# Reading a minibinder's interface with a head decoration protein

The binder in this tutorial covers a patch of strands and neighboring loops on the head decoration protein of Mycolicibacterium peregrinum. The patch is largely hydrophobic, with histidines among its leucines, isoleucines and valines, and the 63-residue binder lays two helices and its N-terminal loop across it.

Target sequence: MSTDISVRSSSYQVEDRSWLVGTHGVDITPGITLDISKFTVVNGYIKSGQPLGKITATGLYGPYDNALSNGQEVCAGLLFSSVRAVDANGTALVKVGGARFIHGLVNTAKLPAAVDATGKADLPLIVWL

Starting binder: SDYPGISMDEIIKMYDKAAKKIDKEWEKYKKENPDVEGNIEEAYLKIIEKFWPEFLEELKKRA

Co-folded model of the target and the binder:
Amino acid sequence: MSTDISVRSSSYQVEDRSWLVGTHGVDITPGITLDISKFTVVNGYIKSGQPLGKITATGLYGPYDNALSNGQEVCAGLLFSSVRAVDANGTALVKVGGARFIHGLVNTAKLPAAVDATGKADLPLIVWL
Amino acid sequence: SDYPGISMDEIIKMYDKAAKKIDKEWEKYKKENPDVEGNIEEAYLKIIEKFWPEFLEELKKRA
């Protein structure tokens, strides 16, 4: 006898944009393409607020990393909306569209990854709380 | 925060004032330039630059 009728009919990531204070700046979030191979994908997603860097050779975006020298060492914004980074079988995607946040007020305690002083200096249109 | 001499609530209030000025100017720009697609990011940045530095200077003064 099965009495388990609470099977979830859908599964999706709940968007966590708590790092964004207010709604100013959301009208202009430039479109980007992520190079998924550069990220560590957790639970099939790349989280909103992920700091980003542009890879000079390809024009694609990877995570901000001040230790690199391929363009990712310059912080180019924060991922505005979380993106799905795997297919239905859990296999990593190659390129995924997204948007970068470049201007506003950010609650740093809510970011999924830290932005160091060098990265903050790369984003003069953001004020960091 | 990066501004230890100012409470978070005060920073938010100062930010809201600057944001309202930028948003008002941006809405005016969009009404006057309904067909501009190619330089929308550049236009937005120029409007931000009218008000954002003043806000940053006030933060520094109060910090």

Every structure and binding effect described here comes from computation, and none has been measured. Each trial mutates the best design so far, called the parent, and is compared with it.

## Trial 1

Problem: Binder I12, in helix 1, rests on target V21. Binder W52, in helix 2, lies against target H103, L125, I126 and V127 and hydrogen-bonds to the backbone of P124. Are I12W and W52Y together expected to increase affinity?

Solution: No; a large decrease is expected, and the parent stays. The mutant has no reliable modelled placement on the target. Tryptophan may crowd position 12, or tyrosine may fill the site at 52 poorly; the pair cannot separate these explanations.

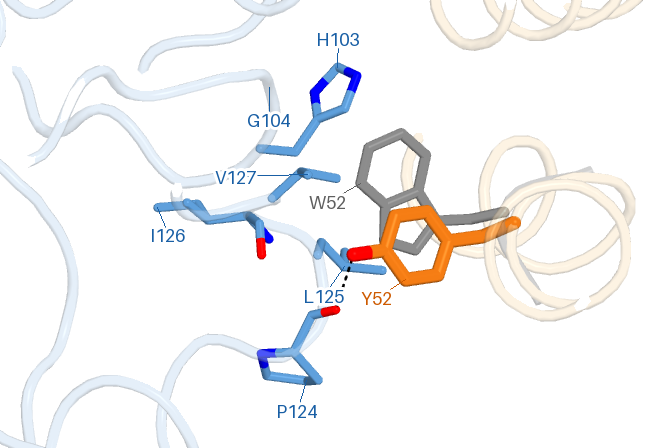
W52Y beside target H103 and P124 to V127, with the old side chain gray, the new one orange and target residues blue. Only one of the repeated predictions is pictured each time, with dashes for its possible hydrogen bonds; some don't hold up in repeat predictions, and the text doesn't count them.

## Trial 2

Problem: Binder D23, in helix 1, hydrogen-bonds to target H24, while binder W52 spans H103 and P124 to V127. Assess whether D23V with W52I damages binding.

Solution: It does; predicted binding suffers greatly, and the parent stays. Again no trustworthy complex emerges. Neither new side chain can hydrogen-bond, and isoleucine lacks tryptophan's broad face, so either mutation could be responsible.

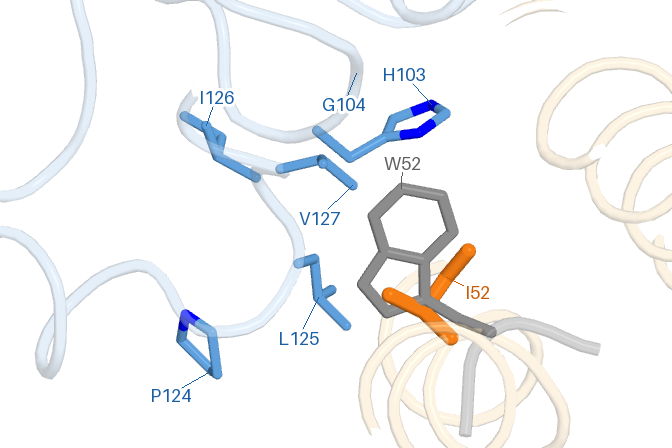
W52I with target H103, G104 and P124 to V127.

## Trial 3

Problem: Binder E41, in helix 2, touches target P30 and forms a salt bridge with R100. Evaluate E41V: better binder, worse binder, or equivalent?

Solution: Better binder, by prediction, and E41V is carried forward. Valine gives up the salt bridge, keeps P30 and adds target I28. Nonpolar packing here appears to be worth more than a charge pair that must compete with water.

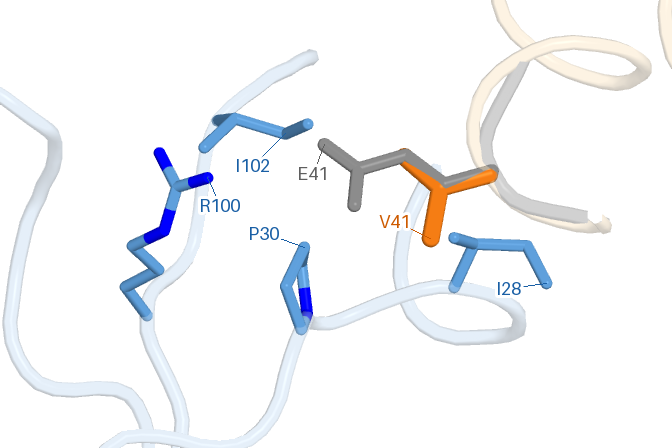
E41V among target I28, P30, R100 and I102.

## Trial 4

Problem: Binder A18, in helix 1, has no lasting contact with the target, and binder I40, in helix 2, sits against target I28. What are A18Y and I40R likely to do to binding?

Solution: Likely enhance it, and both enter the parent. Y18 lies against target H103 and hydrogen-bonds to it. R40 only grazes target D27, which now also has the like-charged binder D23 nearby. The new tyrosine contact is a plausible source of the gain, but neither mutation is tested alone.

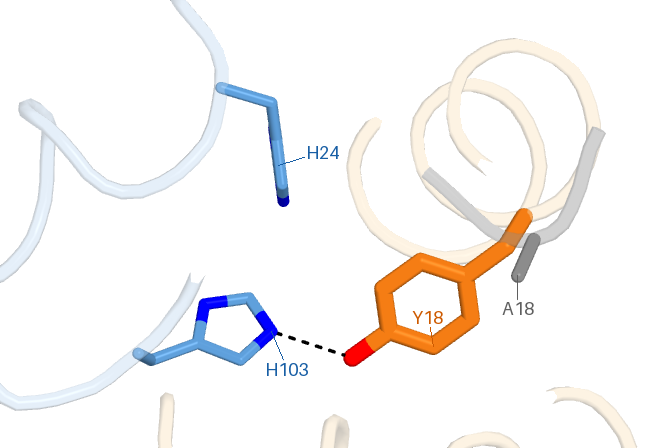
A18Y near target H24 and H103.

## Trial 5

Problem: Binder V41 touches target I28, and binder I48, further along helix 2, nestles against H103 and L125. Is the binder worse than the parent after V41T and I48Q?

Solution: Yes, it is predicted to bind far worse, so both are dropped. T41 still touches I28. Q48 keeps H103 and hydrogen-bonds to it but loses L125, which binder E49 now meets. Both mutations put polar groups beside hydrophobic target residues, and the new bond probably cannot repay the cost of shedding their water.

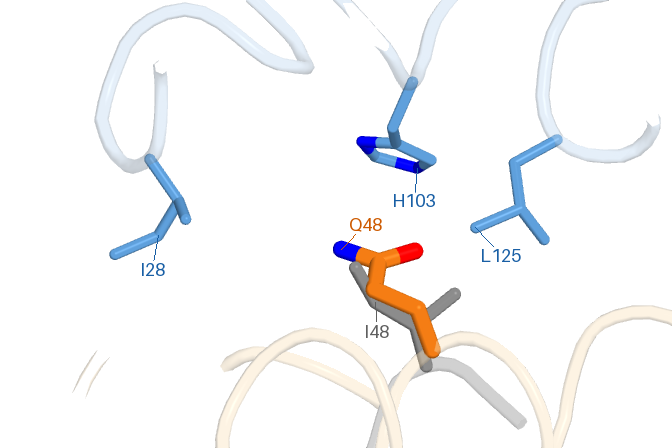
I48Q with target I28, H103 and L125.

## Trial 6

Problem: Binder A19, in helix 1, leans on target H24. Does A19S make the association less stable?

Solution: No, computed stability is about the same, and the parent stays. Serine keeps the H24 contact, although binder I22 loses its own. The site seems to accept either small side chain.

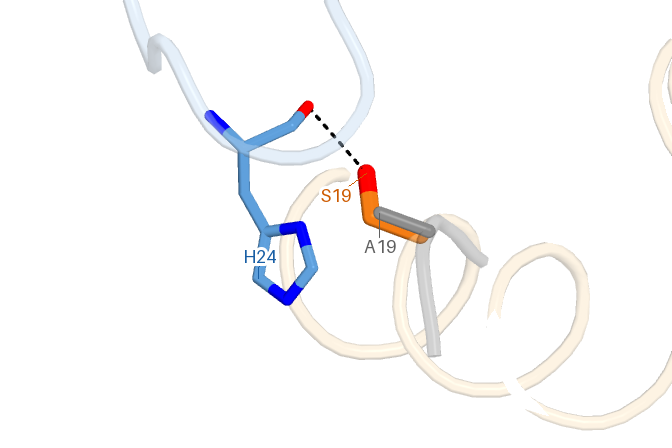
A19S next to target H24.

## Trial 7

Problem: Binder Y18 packs against and hydrogen-bonds to target H103, while binder L56, in helix 2, just brushes P124 and V127. Are Y18R and L56I expected to increase affinity?

Solution: No; a decrease is expected, and the parent stays. R18 makes no persistent contact, and I56 brushes only V127. Binder Y3 loses target V127, and binder I48 loses L125. A flexible, charged arginine may be a poor substitute for a ring beside H103, though L56I could contribute.

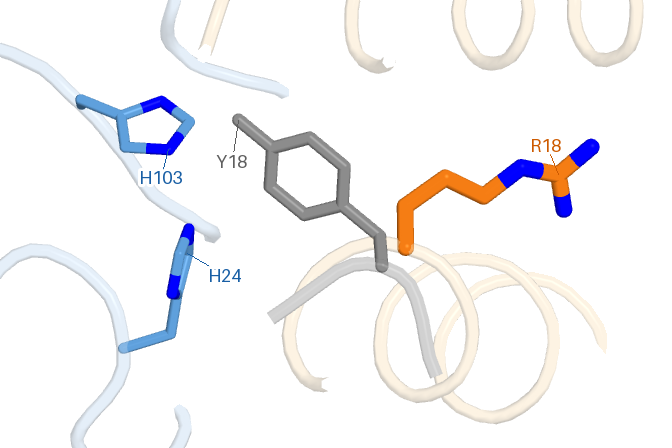
Y18R near target H24 and H103.

## Trial 8

Problem: Binder Y15, in helix 1, lies across target H24, G104 and L105. Assess whether Y15E damages binding.

Solution: It does; modelled binding suffers severely, and the mutation is discarded. Glutamate reaches H24 and L105 but not G104, and binder Y18 loses its hold on H103. Replacing a broad ring with a carboxylate probably leaves a gap and partly buries a charge.

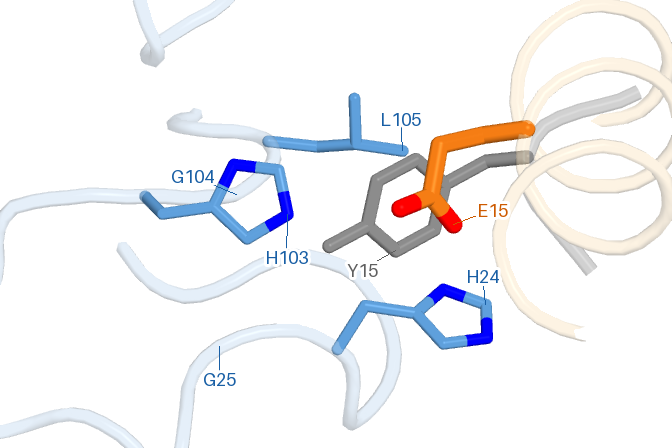
Y15E among target H24, G25, H103, G104 and L105.

## Trial 9

Problem: Binder W26, in helix 1, touched target I28 in the starting design but has no regular target contact in the parent. Evaluate W26F: better binder, worse binder, or equivalent?

Solution: Equivalent, as predicted here, so the parent stays. Phenylalanine also stands clear of the target, and binder I22 slips off H24. Ring size probably matters little at a position that has left the interface.

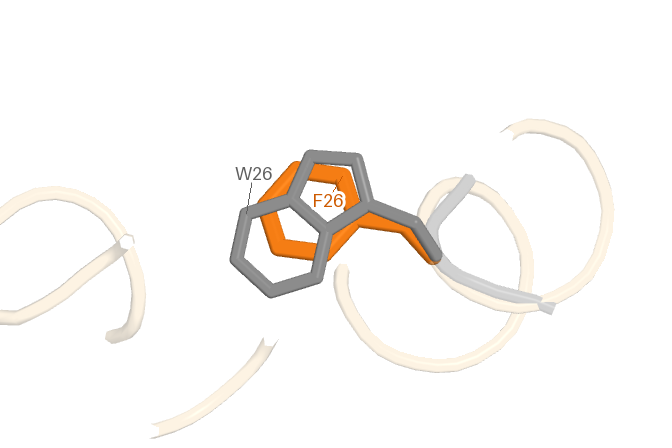
W26F, with no target residue near enough to draw.

## Trial 10

Problem: Binder M8, in helix 1, rests on target L129, and binder I48 on H103 and L125. What are M8I and I48H likely to do to binding?

Solution: Likely diminish it sharply, and neither is kept. I8 hardly reaches L129. H48 retains both neighbors and hydrogen-bonds to H103, but binder Y18 loses that histidine, and new contacts elsewhere do not compensate. As with glutamine, a polar side chain at 48 may be unwelcome, although the shorter reach at 8 could also matter.

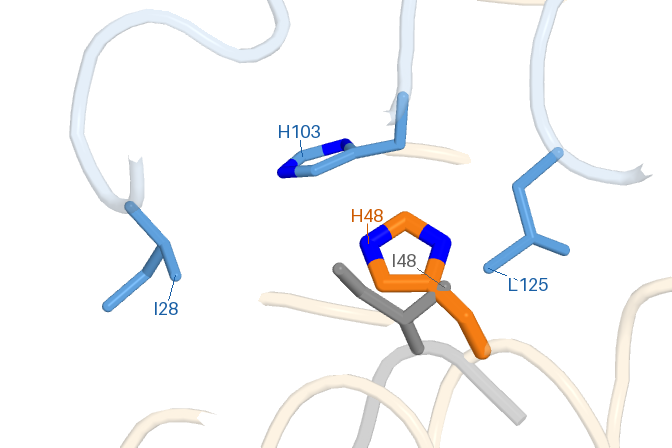
I48H with target I28, H103 and L125.

## Trial 11

Problem: Binder I11, in helix 1, contacts target L105 and L129. Binder A19 touches H24, W26 stands off the target, and L56 skims P124 and V127. Is the binder worse than the parent after I11V, A19S, W26F and L56I?

Solution: No, it is predicted to bind better, and all four are carried forward. V11 and S19 keep the same partners, F26 stays clear, and I56 skims V127. Binder M8 gains target V21, and binder Y15 gains H103. Helix 1 may settle more snugly, but no single mutation can be credited: A19S and W26F were each neutral alone, and the other two are never isolated.

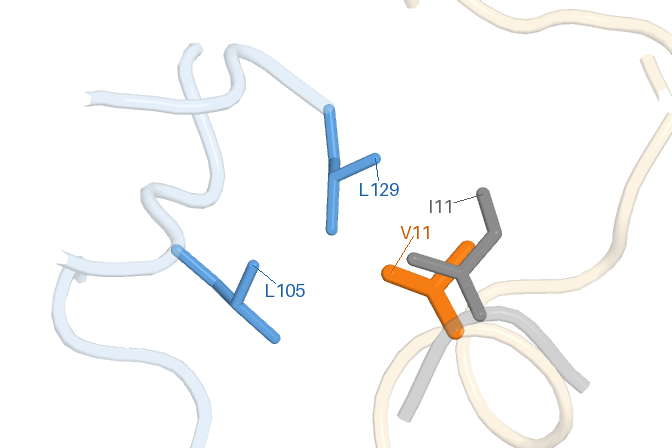
I11V beside target L105 and L129.

## Trial 12

Problem: Binder W52 still covers target H103, L125, I126 and V127 and hydrogen-bonds to the P124 backbone. Does W52R make the association less stable?

Solution: Yes, the modelled association becomes much less stable, and the parent stays. Arginine hydrogen-bonds to the backbones of P124 and I126 but packs only against P124. Binder Y15 also loses H103 and G104. Backbone bonds apparently cannot replace the broad nonpolar cover of the indole ring.

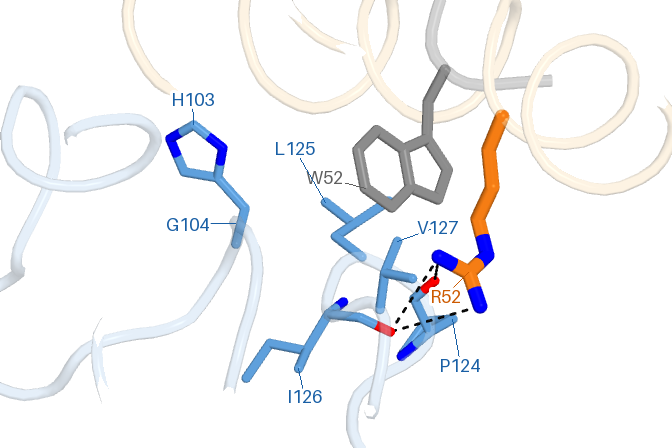
W52R with target H103, G104 and P124 to V127.

## Trial 13

Problem: Binder Y18 meets target H103 through both packing and a hydrogen bond. Is Y18F expected to increase affinity?

Solution: No; little change is expected, and tyrosine remains. F18 only grazes H103, while binder Y15 now hydrogen-bonds to it, perhaps compensating. The hydroxyl at 18 therefore looks dispensable. Given the arginine trial, a ring may be preferred here, but the contacts do not show why.

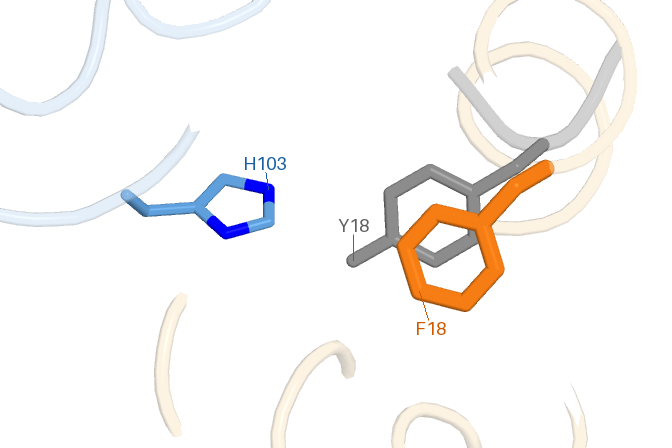
Y18F next to target H103.

## Trial 14

Problem: Binder F55, in helix 2, presses against target L105 in the parent. Assess whether F55L damages binding.

Solution: It does; predicted binding falls steeply, and the parent stays. Leucine misses L105 and scarcely reaches V127. Helix 1 contacts shift too: binder V11 loses L105 while I12 gains it, and Y15 trades H103 for V127. Being hydrophobic seems insufficient here without the size and shape of the ring.

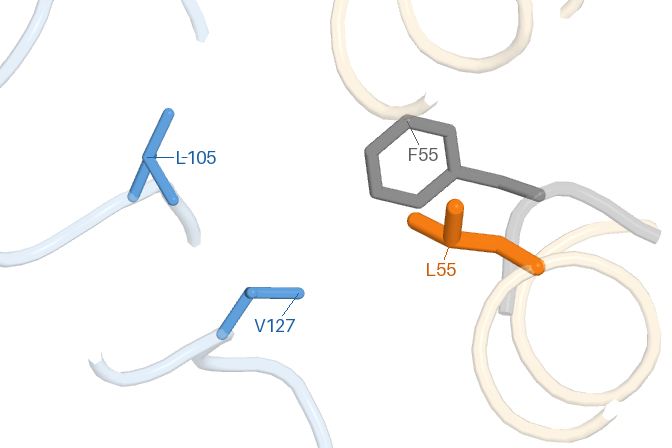
F55L with target L105 and V127.

## Trial 15

Problem: Binder W52 reaches from target H103 across to P124 through V127. Evaluate W52S: better binder, worse binder, or equivalent?

Solution: A far worse binder in the prediction, so tryptophan stays. Serine makes only slight contact with L125, while binder Y18 loses H103 and S19 loses H24. Removing the large ring probably empties the site and unsettles helix 1 as well.

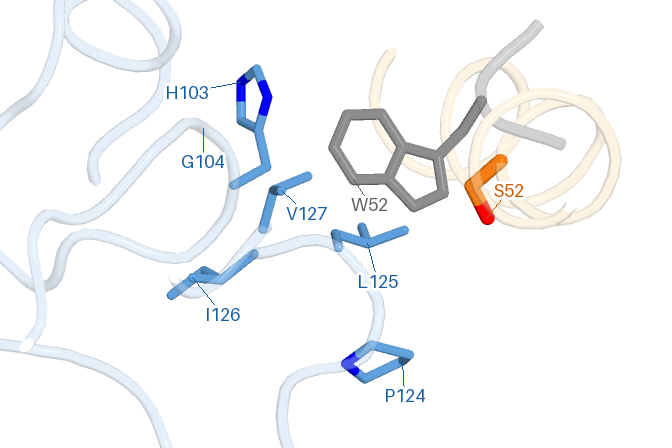
W52S with target H103, G104 and P124 to V127.

## Trial 16

Problem: Binder Y3, in the N-terminal loop, and L59, in helix 2, both touch target V127. Binder Y44, also in helix 2, rests on I28. Binder Y15 contacts H24, H103, G104 and L105 and hydrogen-bonds to the H24 backbone. What are Y3A, Y15D, Y44Q and L59I likely to do to binding?

Solution: Likely diminish it greatly, and none is kept. The model finds no dependable bound arrangement. Y15D echoes the costly Y15E, but with several rings removed at once, the loss cannot be assigned to one position.

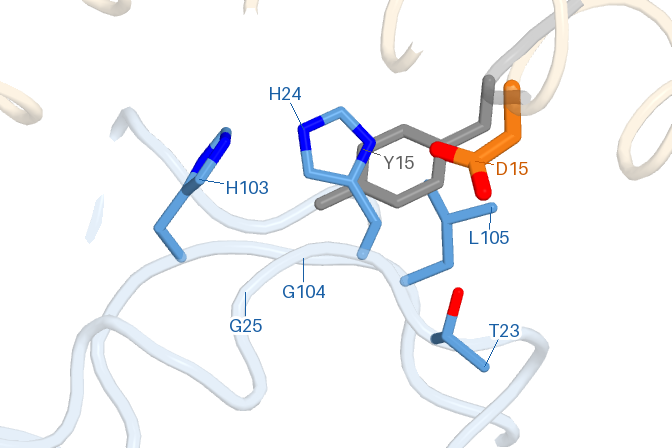
Y15D among target T23 to G25 and H103 to L105.

## What this target wants

The best design comes from trial 11 and carries I11V, A18Y, A19S, W26F, I40R, E41V and L56I. It is predicted to bind far better than the starting binder, with a confidently modelled interface.

Final binder: SDYPGISMDEVIKMYDKYSKKIDKEFEKYKKENPDVEGNRVEAYLKIIEKFWPEFIEELKKRA

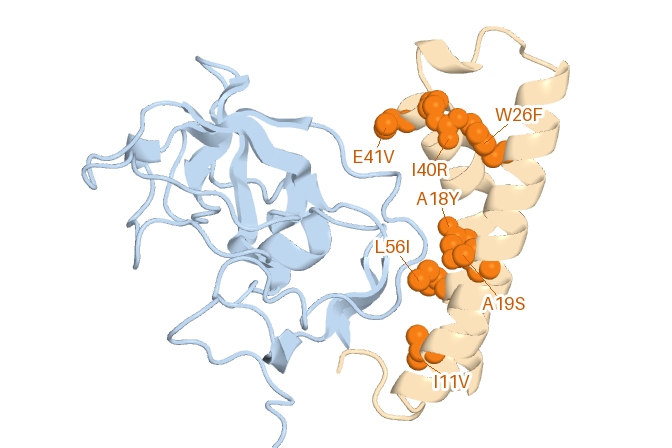
The final complex, with the target pale blue, the binder pale orange and side chains that differ from the start as orange spheres.

The predictions favor large aromatic side chains at three binder positions: W52 over target H103 and P124 to V127, Y15 between H24 and H103 to L105, and F55 on L105. Every single mutation tried at these positions carries a large predicted cost.

Around them, the predictions favor nonpolar packing. Valine is preferred to glutamate at binder 41, near target I28. Less certainly, since the evidence comes from paired mutations, position 48 favors isoleucine against H103 and L125, and position 18 favors tyrosine or phenylalanine beside H103. Position 19 accepts alanine or serine, and 26 accepts tryptophan or phenylalanine. The final model also has binder M8 and V11 on target L129, Y3 and L59 on V127, Y44 and L45 on I28, and D2 paired with K120 and the W128 backbone, though their individual worth is untested.

The predictions disfavor shrinking the central rings, placing charge at 15 or 52, and trading hydrophobic packing for a hydrogen bond.